The surface that the nanobody covers on its target, a DUF4387 domain-containing protein from Bacillota, is formed by several strands and their neighbouring loops and helices. It presents aromatic and aliphatic side chains, accessible backbone groups and a few acidic residues.

Target sequence: MRLMDYAEVIRSKNASPFITTLDIFFSDGEKYQTVRDSEAITPQAIAELYKIPLEDVLGIWFVDECLGIKISFLKPVPSDDPTCADLYGAQQSSPLFELNID

Starting nanobody: QVQLVESGGGLAKPGGSLRLSCVATGTLSGIKLMGWYRQAPGKDRELVAEITRGGRTWYADSVKGRFTISRDDAKNAVYLQMSDLKSEDTAVYYCNILDGGVRGPSFEPESYWGQGTRVTVSS

Structure prediction before any mutation:
Amino acid sequence: MRLMDYAEVIRSKNASPFITTLDIFFSDGEKYQTVRDSEAITPQAIAELYKIPLEDVLGIWFVDECLGIKISFLKPVPSDDPTCADLYGAQQSSPLFELNID
Amino acid sequence: QVQLVESGGGLAKPGGSLRLSCVATGTLSGIKLMGWYRQAPGKDRELVAEITRGGRTWYADSVKGRFTISRDDAKNAVYLQMSDLKSEDTAVYYCNILDGGVRGPSFEPESYWGQGTRVTVSS
Repeated sequence: MRLMDYAEVIRSKNASPFITTLDIFFSDGEKYQTVRDSEAITPQAIAELYKIPLEDVLGIWFVDECLGIKISFLKPVPSDDPTCADLYGAQQSSPLFELNID
Repeated sequence: QVQLVESGGGLAKPGGSLRLSCVATGTLSGIKLMGWYRQAPGKDRELVAEITRGGRTWYADSVKGRFTISRDDAKNAVYLQMSDLKSEDTAVYYCNILDGGVRGPSFEPESYWGQGTRVTVSS
């Protein structure tokens, strides 16, 4: 199953020109725990999905109280680059939709 | 503990130049991002420039072509070369360093701020 099958919300935002933050929220603690315990969300997996060096993955935070996962990374092109179609970073979450869980 | 010391601020005339320096000391894991922010009186703090570990740079539109950010990883230092200064550049300038990061669910990079260095541009 894919992350999009478990998550209630998958979204992104730009914290700075070079920093993207991804937010994943679950409505159900069982779904959250299934994804967390799968170990599918790792720095390596994020680096591969976003085609960035592993060292550019800044962190992954599992917030049990909110049933949420927060991910931050450095991107190769700043958010205000003329070639960037999503100036607010709201659509950078789509690679996460297809992440395989299990 | 990490400490950041800014220097190089002061009084300049319009069209003049200043070079800001910020040196980080203490135990650092690996600096990921370095930046300069500024805050003019009565205004919100704004990002002026930032530079990644790989040397990629970003500049606010208001300073493009006039300011240059650079870093020296051997000294854990970041610089802002300011040229063609304008009265609008008058502010307290703060360096910011994002250091880390390590793997794991609860571990995140540390963000550090300097105390600020004042730049005044006036005729």

All structures and outcomes described here come from prediction, and none from measurement. Residues are numbered sequentially along each chain, without an antibody numbering scheme. Substitutions are always in the binder, and each mutant is built on and compared with the reference, the best design so far, which is initially the starting nanobody.

The first mutant combines Ser29 to Phe, Arg53 to Ile, Arg103 to Phe and Glu108 to Asn, and predicted affinity is about the same. In CDR2, Ile53 still touches target Glu55 but cannot keep the salt bridge. In CDR3, Phe103 gains contact with target Gly59, and Asn108 preserves the hydrogen bond to target Trp61. Position 29 makes no lasting contact in either form. Gains and losses may cancel, and the reference stands.

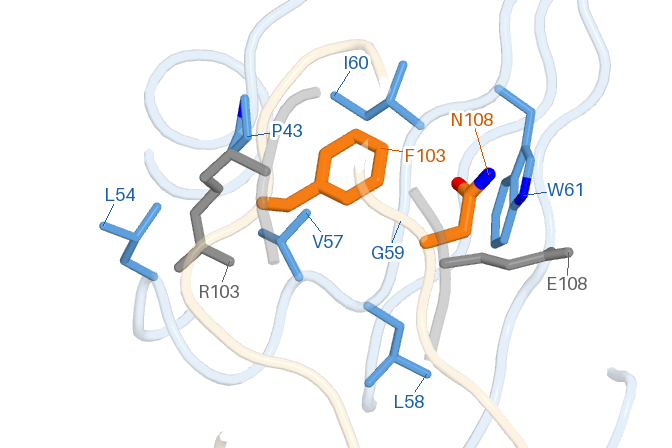
Arg103 to Phe and Glu108 to Asn near target Leu54, Gly59 and Trp61, with old side chains gray, new ones orange and target residues blue. In every panel, a dashed line is a polar contact in that particular model; the text follows the consensus of the predictions, so the two can differ.

With Lys32 to His, Arg53 to Ser, Thr57 to Ile and Pro109 to Ala, computed binding goes down. No reliable complex is predicted, so only the old contacts offer clues. Lys32 hydrogen-bonds to the backbone of target Glu55, Arg53 pairs with its side chain, and Pro109 rests on target Leu58 and Trp61. The shorter replacements may fail to reach these partners.

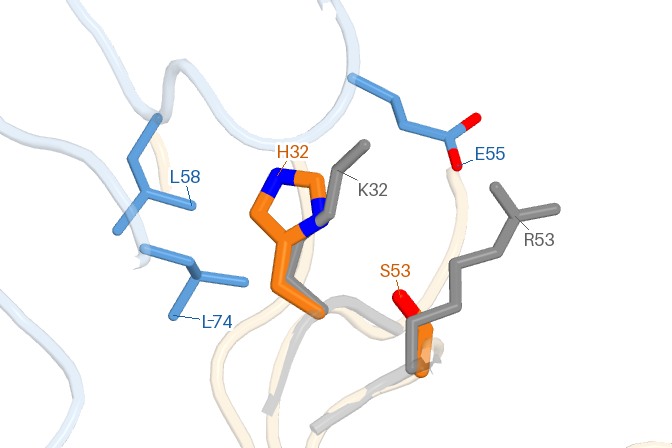
Lys32 to His and Arg53 to Ser, superimposed on the reference pose beside target Glu55, Leu58 and Leu74.

Two CDR1 substitutions, Lys32 to Arg and Leu33 to Val, make the modelled interaction stronger. Arg32 stays against target Leu58 but lacks the lysine's backbone hydrogen bond, and Val33 still meets target Ile19. The gains lie elsewhere: binder Thr52 reaches target Leu74, Val102 reaches target Pro43, and Phe107 forms a main-chain hydrogen bond with target Ile60. This adjusted fit may outweigh the contacts lost between Glu50 and target Pro17 and between Leu98 and target Leu58. Both substitutions enter the reference.

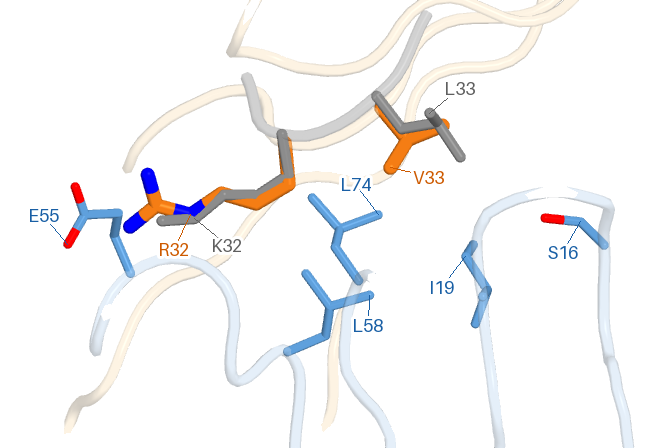
Lys32 to Arg and Leu33 to Val with target Ile19, Glu55, Leu58 and Leu74.

Predicted affinity is far lower for Glu50 to Asp, Arg56 to Lys, Leu98 to Ile and Glu108 to Leu. The mutant cannot be placed with confidence. In the reference, Glu50 in CDR2 hydrogen-bonds to target Ser16 and the backbone of target Phe18, while Arg56 bonds to the backbone of target Lys75 and Pro76. Aspartate and lysine conserve charge, but perhaps not the geometry these bonds require.

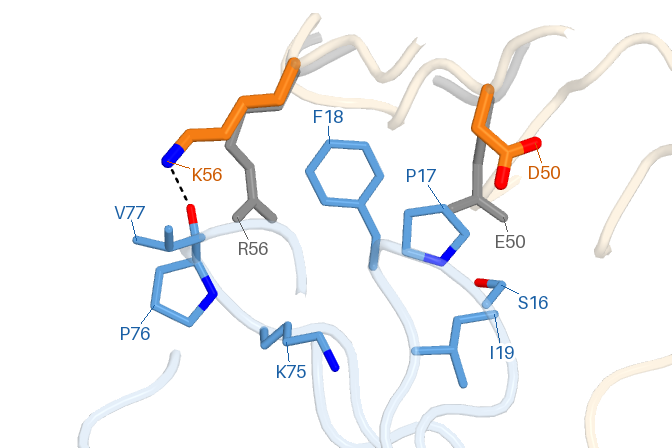
Arg56 to Lys and Glu50 to Asp beside target Ser16, Phe18, Lys75 and Pro76.

Pairing Glu50 to Asp with Pro109 to Thr sends computed binding sharply down, again without a dependable structure. Aspartate is one methylene shorter and may not span the gap to target Ser16 and Phe18. Threonine, however, also removes a rigid ring from against target Leu58, so the loss cannot be assigned to either substitution.

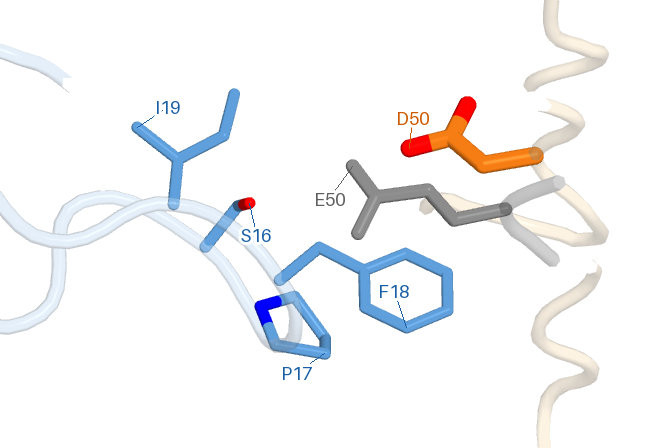
Glu50 to Asp next to target Ser16, Pro17, Phe18 and Ile19.

When Arg56 to Lys, Trp58 to Glu, Phe107 to His and Pro109 to Arg are combined, the modelled interaction gets much weaker, and its geometry is uncertain. In the reference, binder Trp58 covers target Pro17, Phe18 and Pro78 and donates a hydrogen bond to target Asp80. Glutamate would give up that broad surface and bring like charges together. The two CDR3 substitutions also put polar groups where nonpolar rings meet target Leu58.

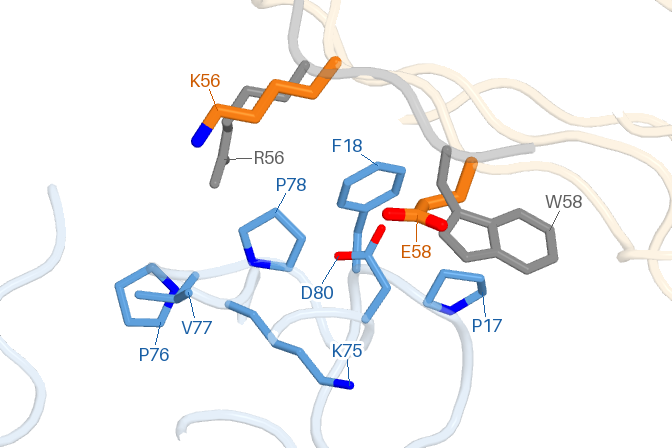
Trp58 to Glu and Arg56 to Lys among target Pro17, Phe18, Pro76, Pro78 and Asp80.

Arg56 to Glu with Ser106 to Tyr leaves predicted affinity essentially unchanged. Glu56 keeps contact with target Phe18 but loses the bonds to target Lys75 and Pro76. Tyr106 trades a hydrogen bond to the backbone of target Phe62 for added packing on target Ile60, while binder Phe107 loses some packing. The lost bonds appear dispensable, unless the tyrosine compensates for them. Neither substitution is kept.

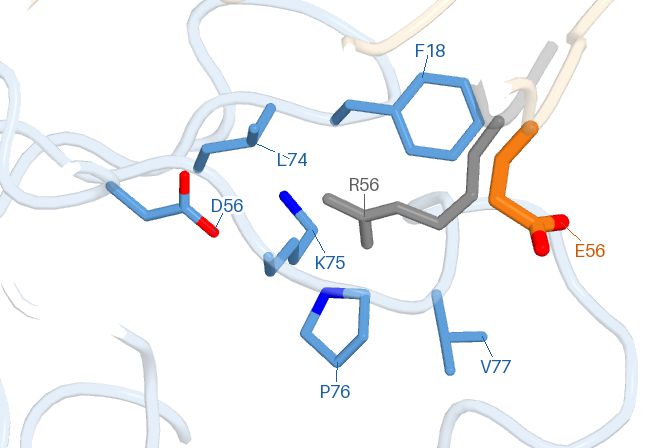
Arg56 to Glu with target Phe18, Lys75 and Pro76.

For Val33 to Leu, Leu98 to His, Glu108 to Arg and Glu110 to Lys, computed binding goes up. The restored Leu33 extends beyond target Ile19 to Phe18 and Leu74, and His98 sits against target Ile19, which leucine only grazes. Arg108 remains on target Trp61, and position 110 still has no stable partner. Binder Arg32 gains a salt bridge to target Asp56 and contact with Leu74, although binder Arg56 loosens its hold on target Lys75 and Pro76. Fuller hydrophobic packing and added positive charge against an acidic target could both contribute. This mutant becomes the reference.

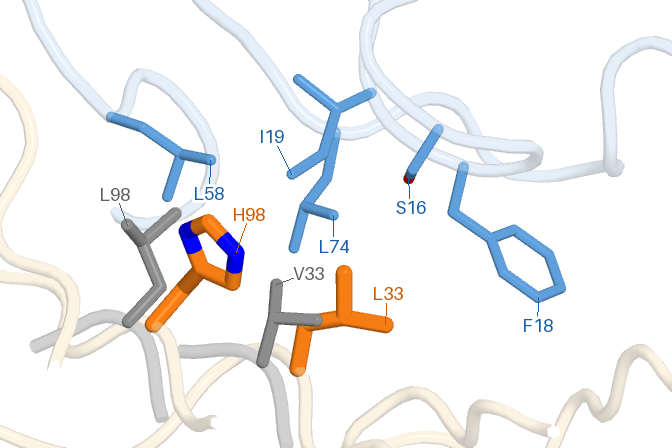
Val33 to Leu and Leu98 to His facing target Phe18, Ile19, Leu58 and Leu74.

The modelled interaction holds roughly steady with Arg56 to Val, His98 to Val, Val102 to Ile and Arg108 to Trp. Trp108 spreads from target Trp61 onto Gly59, Lys70, Ile71 and Ser72, while binder Val56 and Ile102 preserve their predecessors' packing. Val98, though, scarcely reaches target Ile19, and Arg32 loses its salt bridge, which may offset the larger aromatic contact. The reference is retained.

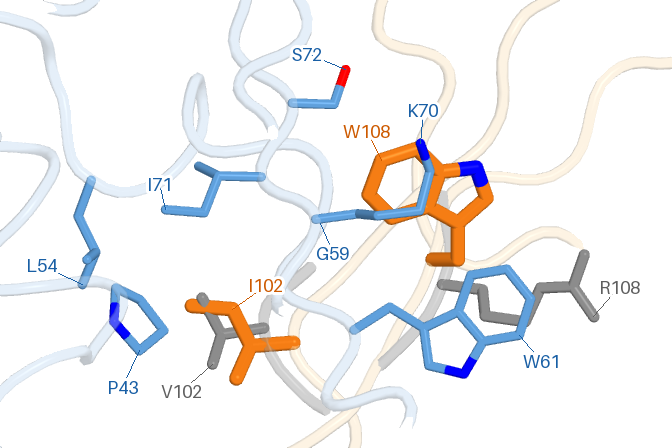
Arg108 to Trp and Val102 to Ile with target Pro43, Leu54, Trp61, Lys70 and Ser72.

A mutant carrying Arg32 to Asn, Val102 to Leu, Arg108 to Asp and Pro109 to Asp has much lower predicted affinity. It yields no trustworthy bound model. Asparagine cannot reproduce the salt bridge to target Asp56, and two adjacent carboxylates are probably a poor match for the nonpolar side chains of target Leu58 and Trp61.

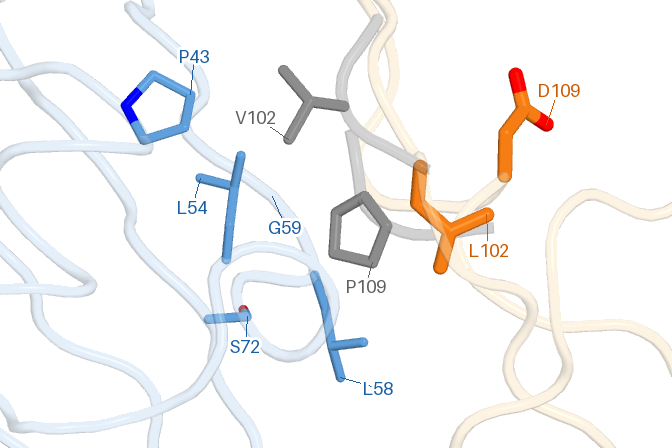
Val102 to Leu and Pro109 to Asp, overlaid on the reference pose near target Pro43, Leu54, Leu58 and Gly59.

Computed binding goes down steeply after Phe107 to Leu and Arg108 to Phe. Phe107 lies across target Pro43, Leu58 and Gly59 and pairs its backbone with target Ile60, whereas Leu107 only brushes the surface. Binder Trp58 and Val102 also lose some packing. Since Phe108 maintains contact with target Trp61, the missing ring at 107 is the likelier cause.

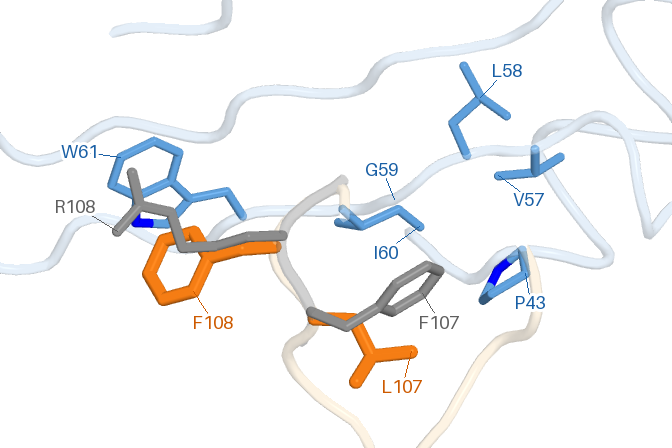
Phe107 to Leu and Arg108 to Phe along target Pro43, Leu58, Ile60 and Trp61.

Glu50 to Arg together with Pro109 to Lys makes the modelled interaction far weaker, and no convincing pose emerges. Arginine cannot accept hydrogen bonds as glutamate presumably does from target Ser16 and Phe18. Lysine introduces charge and flexibility where proline lies on target Leu58 and Gly59. Either could account for the result.

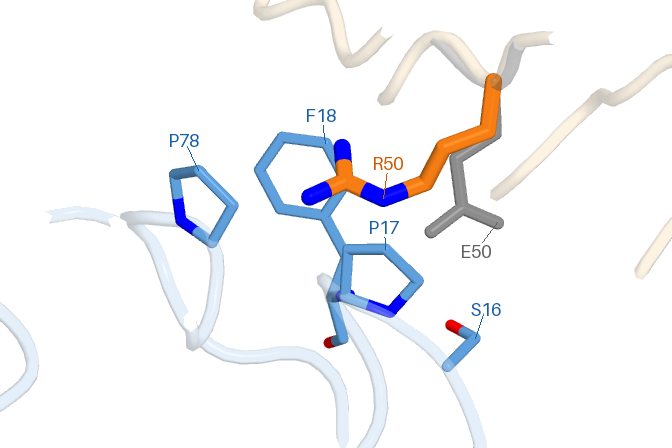
Glu50 to Arg, placed on the reference pose beside target Ser16, Pro17, Phe18 and Pro78.

With Leu33 to Val and Gly104 to Ile, predicted affinity is much lower. Val33 keeps target Ile19 and Leu74 but loses Phe18, and binder Ser106 moves its hydrogen bond from the backbone of target Phe62 to that of Ile60. Position 104 hardly meets target Pro43 before or after. These modest shifts do not readily explain so large a drop. Valine at 33 features in an earlier improvement, so the loss of glycine's flexibility in CDR3 may matter more.

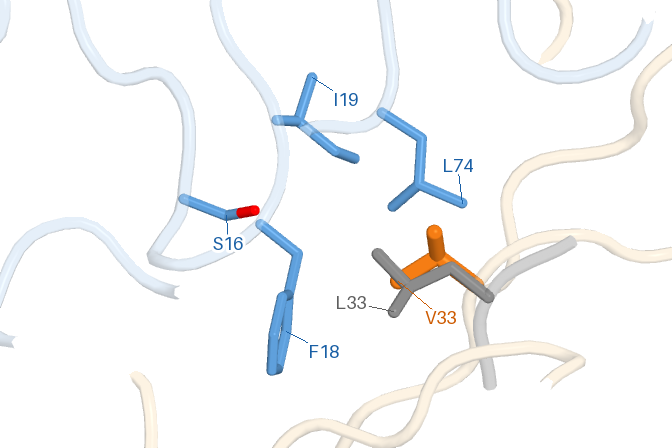
Leu33 to Val against target Phe18, Ile19 and Leu74.

Val102 to Leu and Arg108 to Asp bring computed binding down by a wide margin. Leu102 stays on target Leu54 but shifts from target Pro43 to Glu55, and Asp108 all but leaves target Trp61. Binder Ser106 and Phe107 both lose their hydrogen bonds to the target backbone, suggesting that CDR3 no longer lies closely along the strand.

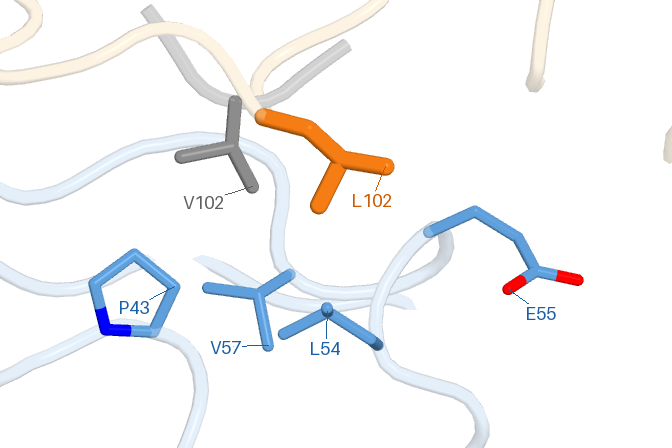
Val102 to Leu with target Pro43, Leu54, Glu55 and Val57.

The combination of Thr57 to Asn and Arg108 to Tyr gives a much weaker modelled interaction. Position 57 remains at the fringe of target Phe18, while Tyr108 makes only glancing contact with target Trp61. Ser106 loses its bond to target Phe62, and Phe107 leaves target Pro43. Tryptophan and phenylalanine at 108 both stay on target Trp61, so the exact fit seems to count for more than aromatic character.

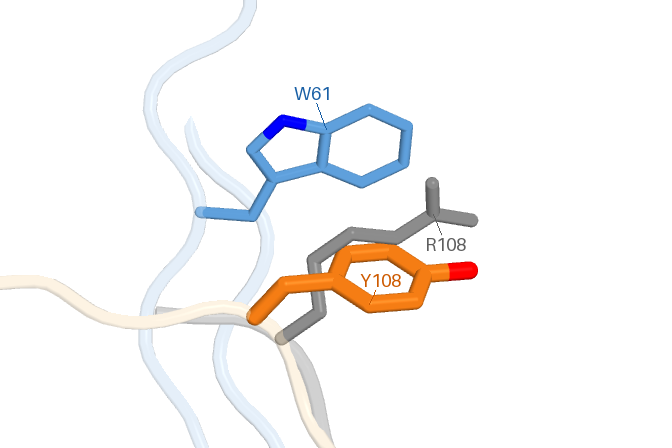
Arg108 to Tyr beside target Trp61.

Predicted affinity falls far lower with Glu50 to Asp, Thr52 to Val, Phe107 to Arg and Pro109 to Gly. Asp50 touches target Phe18 but forms none of glutamate's hydrogen bonds, consistent with insufficient reach. Arg107 keeps the main-chain bond to target Ile60 and Gly109 adds one to target Leu58, yet both lose the packing of the original rings. Backbone pairing, even with a new contact from Val52 to target Leu74, apparently cannot replace these side-chain interactions.

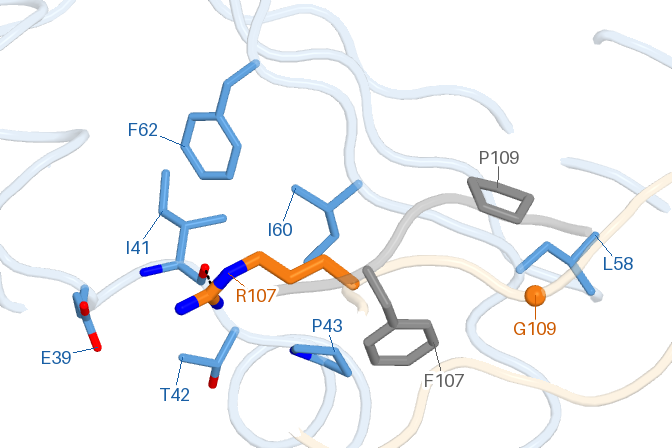
Phe107 to Arg and Pro109 to Gly near target Pro43, Leu58 and Ile60, with the reference binder superimposed on the mutant's pose.

The best design overall is therefore the eighth mutant, which differs from the start by Lys32 to Arg, Leu98 to His, Glu108 to Arg and Glu110 to Lys. Its predicted affinity is far higher than that of the starting nanobody, and its interface is modelled with moderate confidence.

Final nanobody: QVQLVESGGGLAKPGGSLRLSCVATGTLSGIRLMGWYRQAPGKDRELVAEITRGGRTWYADSVKGRFTISRDDAKNAVYLQMSDLKSEDTAVYYCNIHDGGVRGPSFRPKSYWGQGTRVTVSS

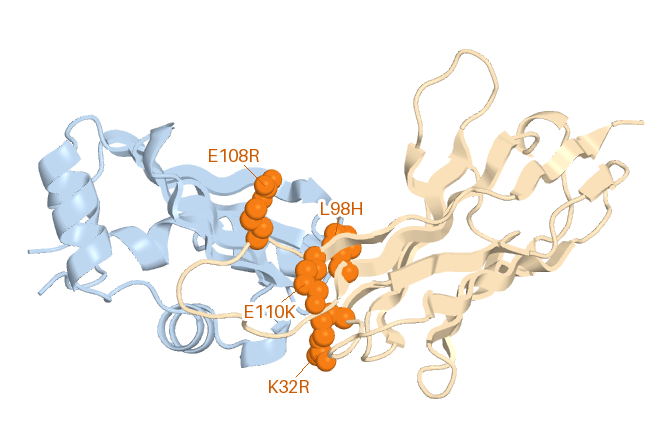
The whole final complex, with the target pale blue, the binder pale orange and side chains that differ from the start as orange spheres.

The predictions favor a binder that holds two regions of this target together. Around target Ser16 to Ile19, they favor Glu50 as a long hydrogen-bond acceptor and Trp58 as a broad aromatic cover, with Leu33 and His98 filling the neighbouring surface. Along target Leu58 to Phe62, they favor the rings of Phe107 and Pro109 and a side chain at 108 that stays on target Trp61, such as arginine or tryptophan. Valine or isoleucine at 102 supports this region at target Pro43 and Leu54, and Arg32 complements target Asp56. Binder positions 53 and 56 appear more permissive.

The changes to avoid, inferred throughout from combined substitutions, are shortening Glu50 or reversing its charge, replacing Phe107 or Pro109, adding bulk at Gly104, and placing glutamate at 58 or aspartate or tyrosine at 108.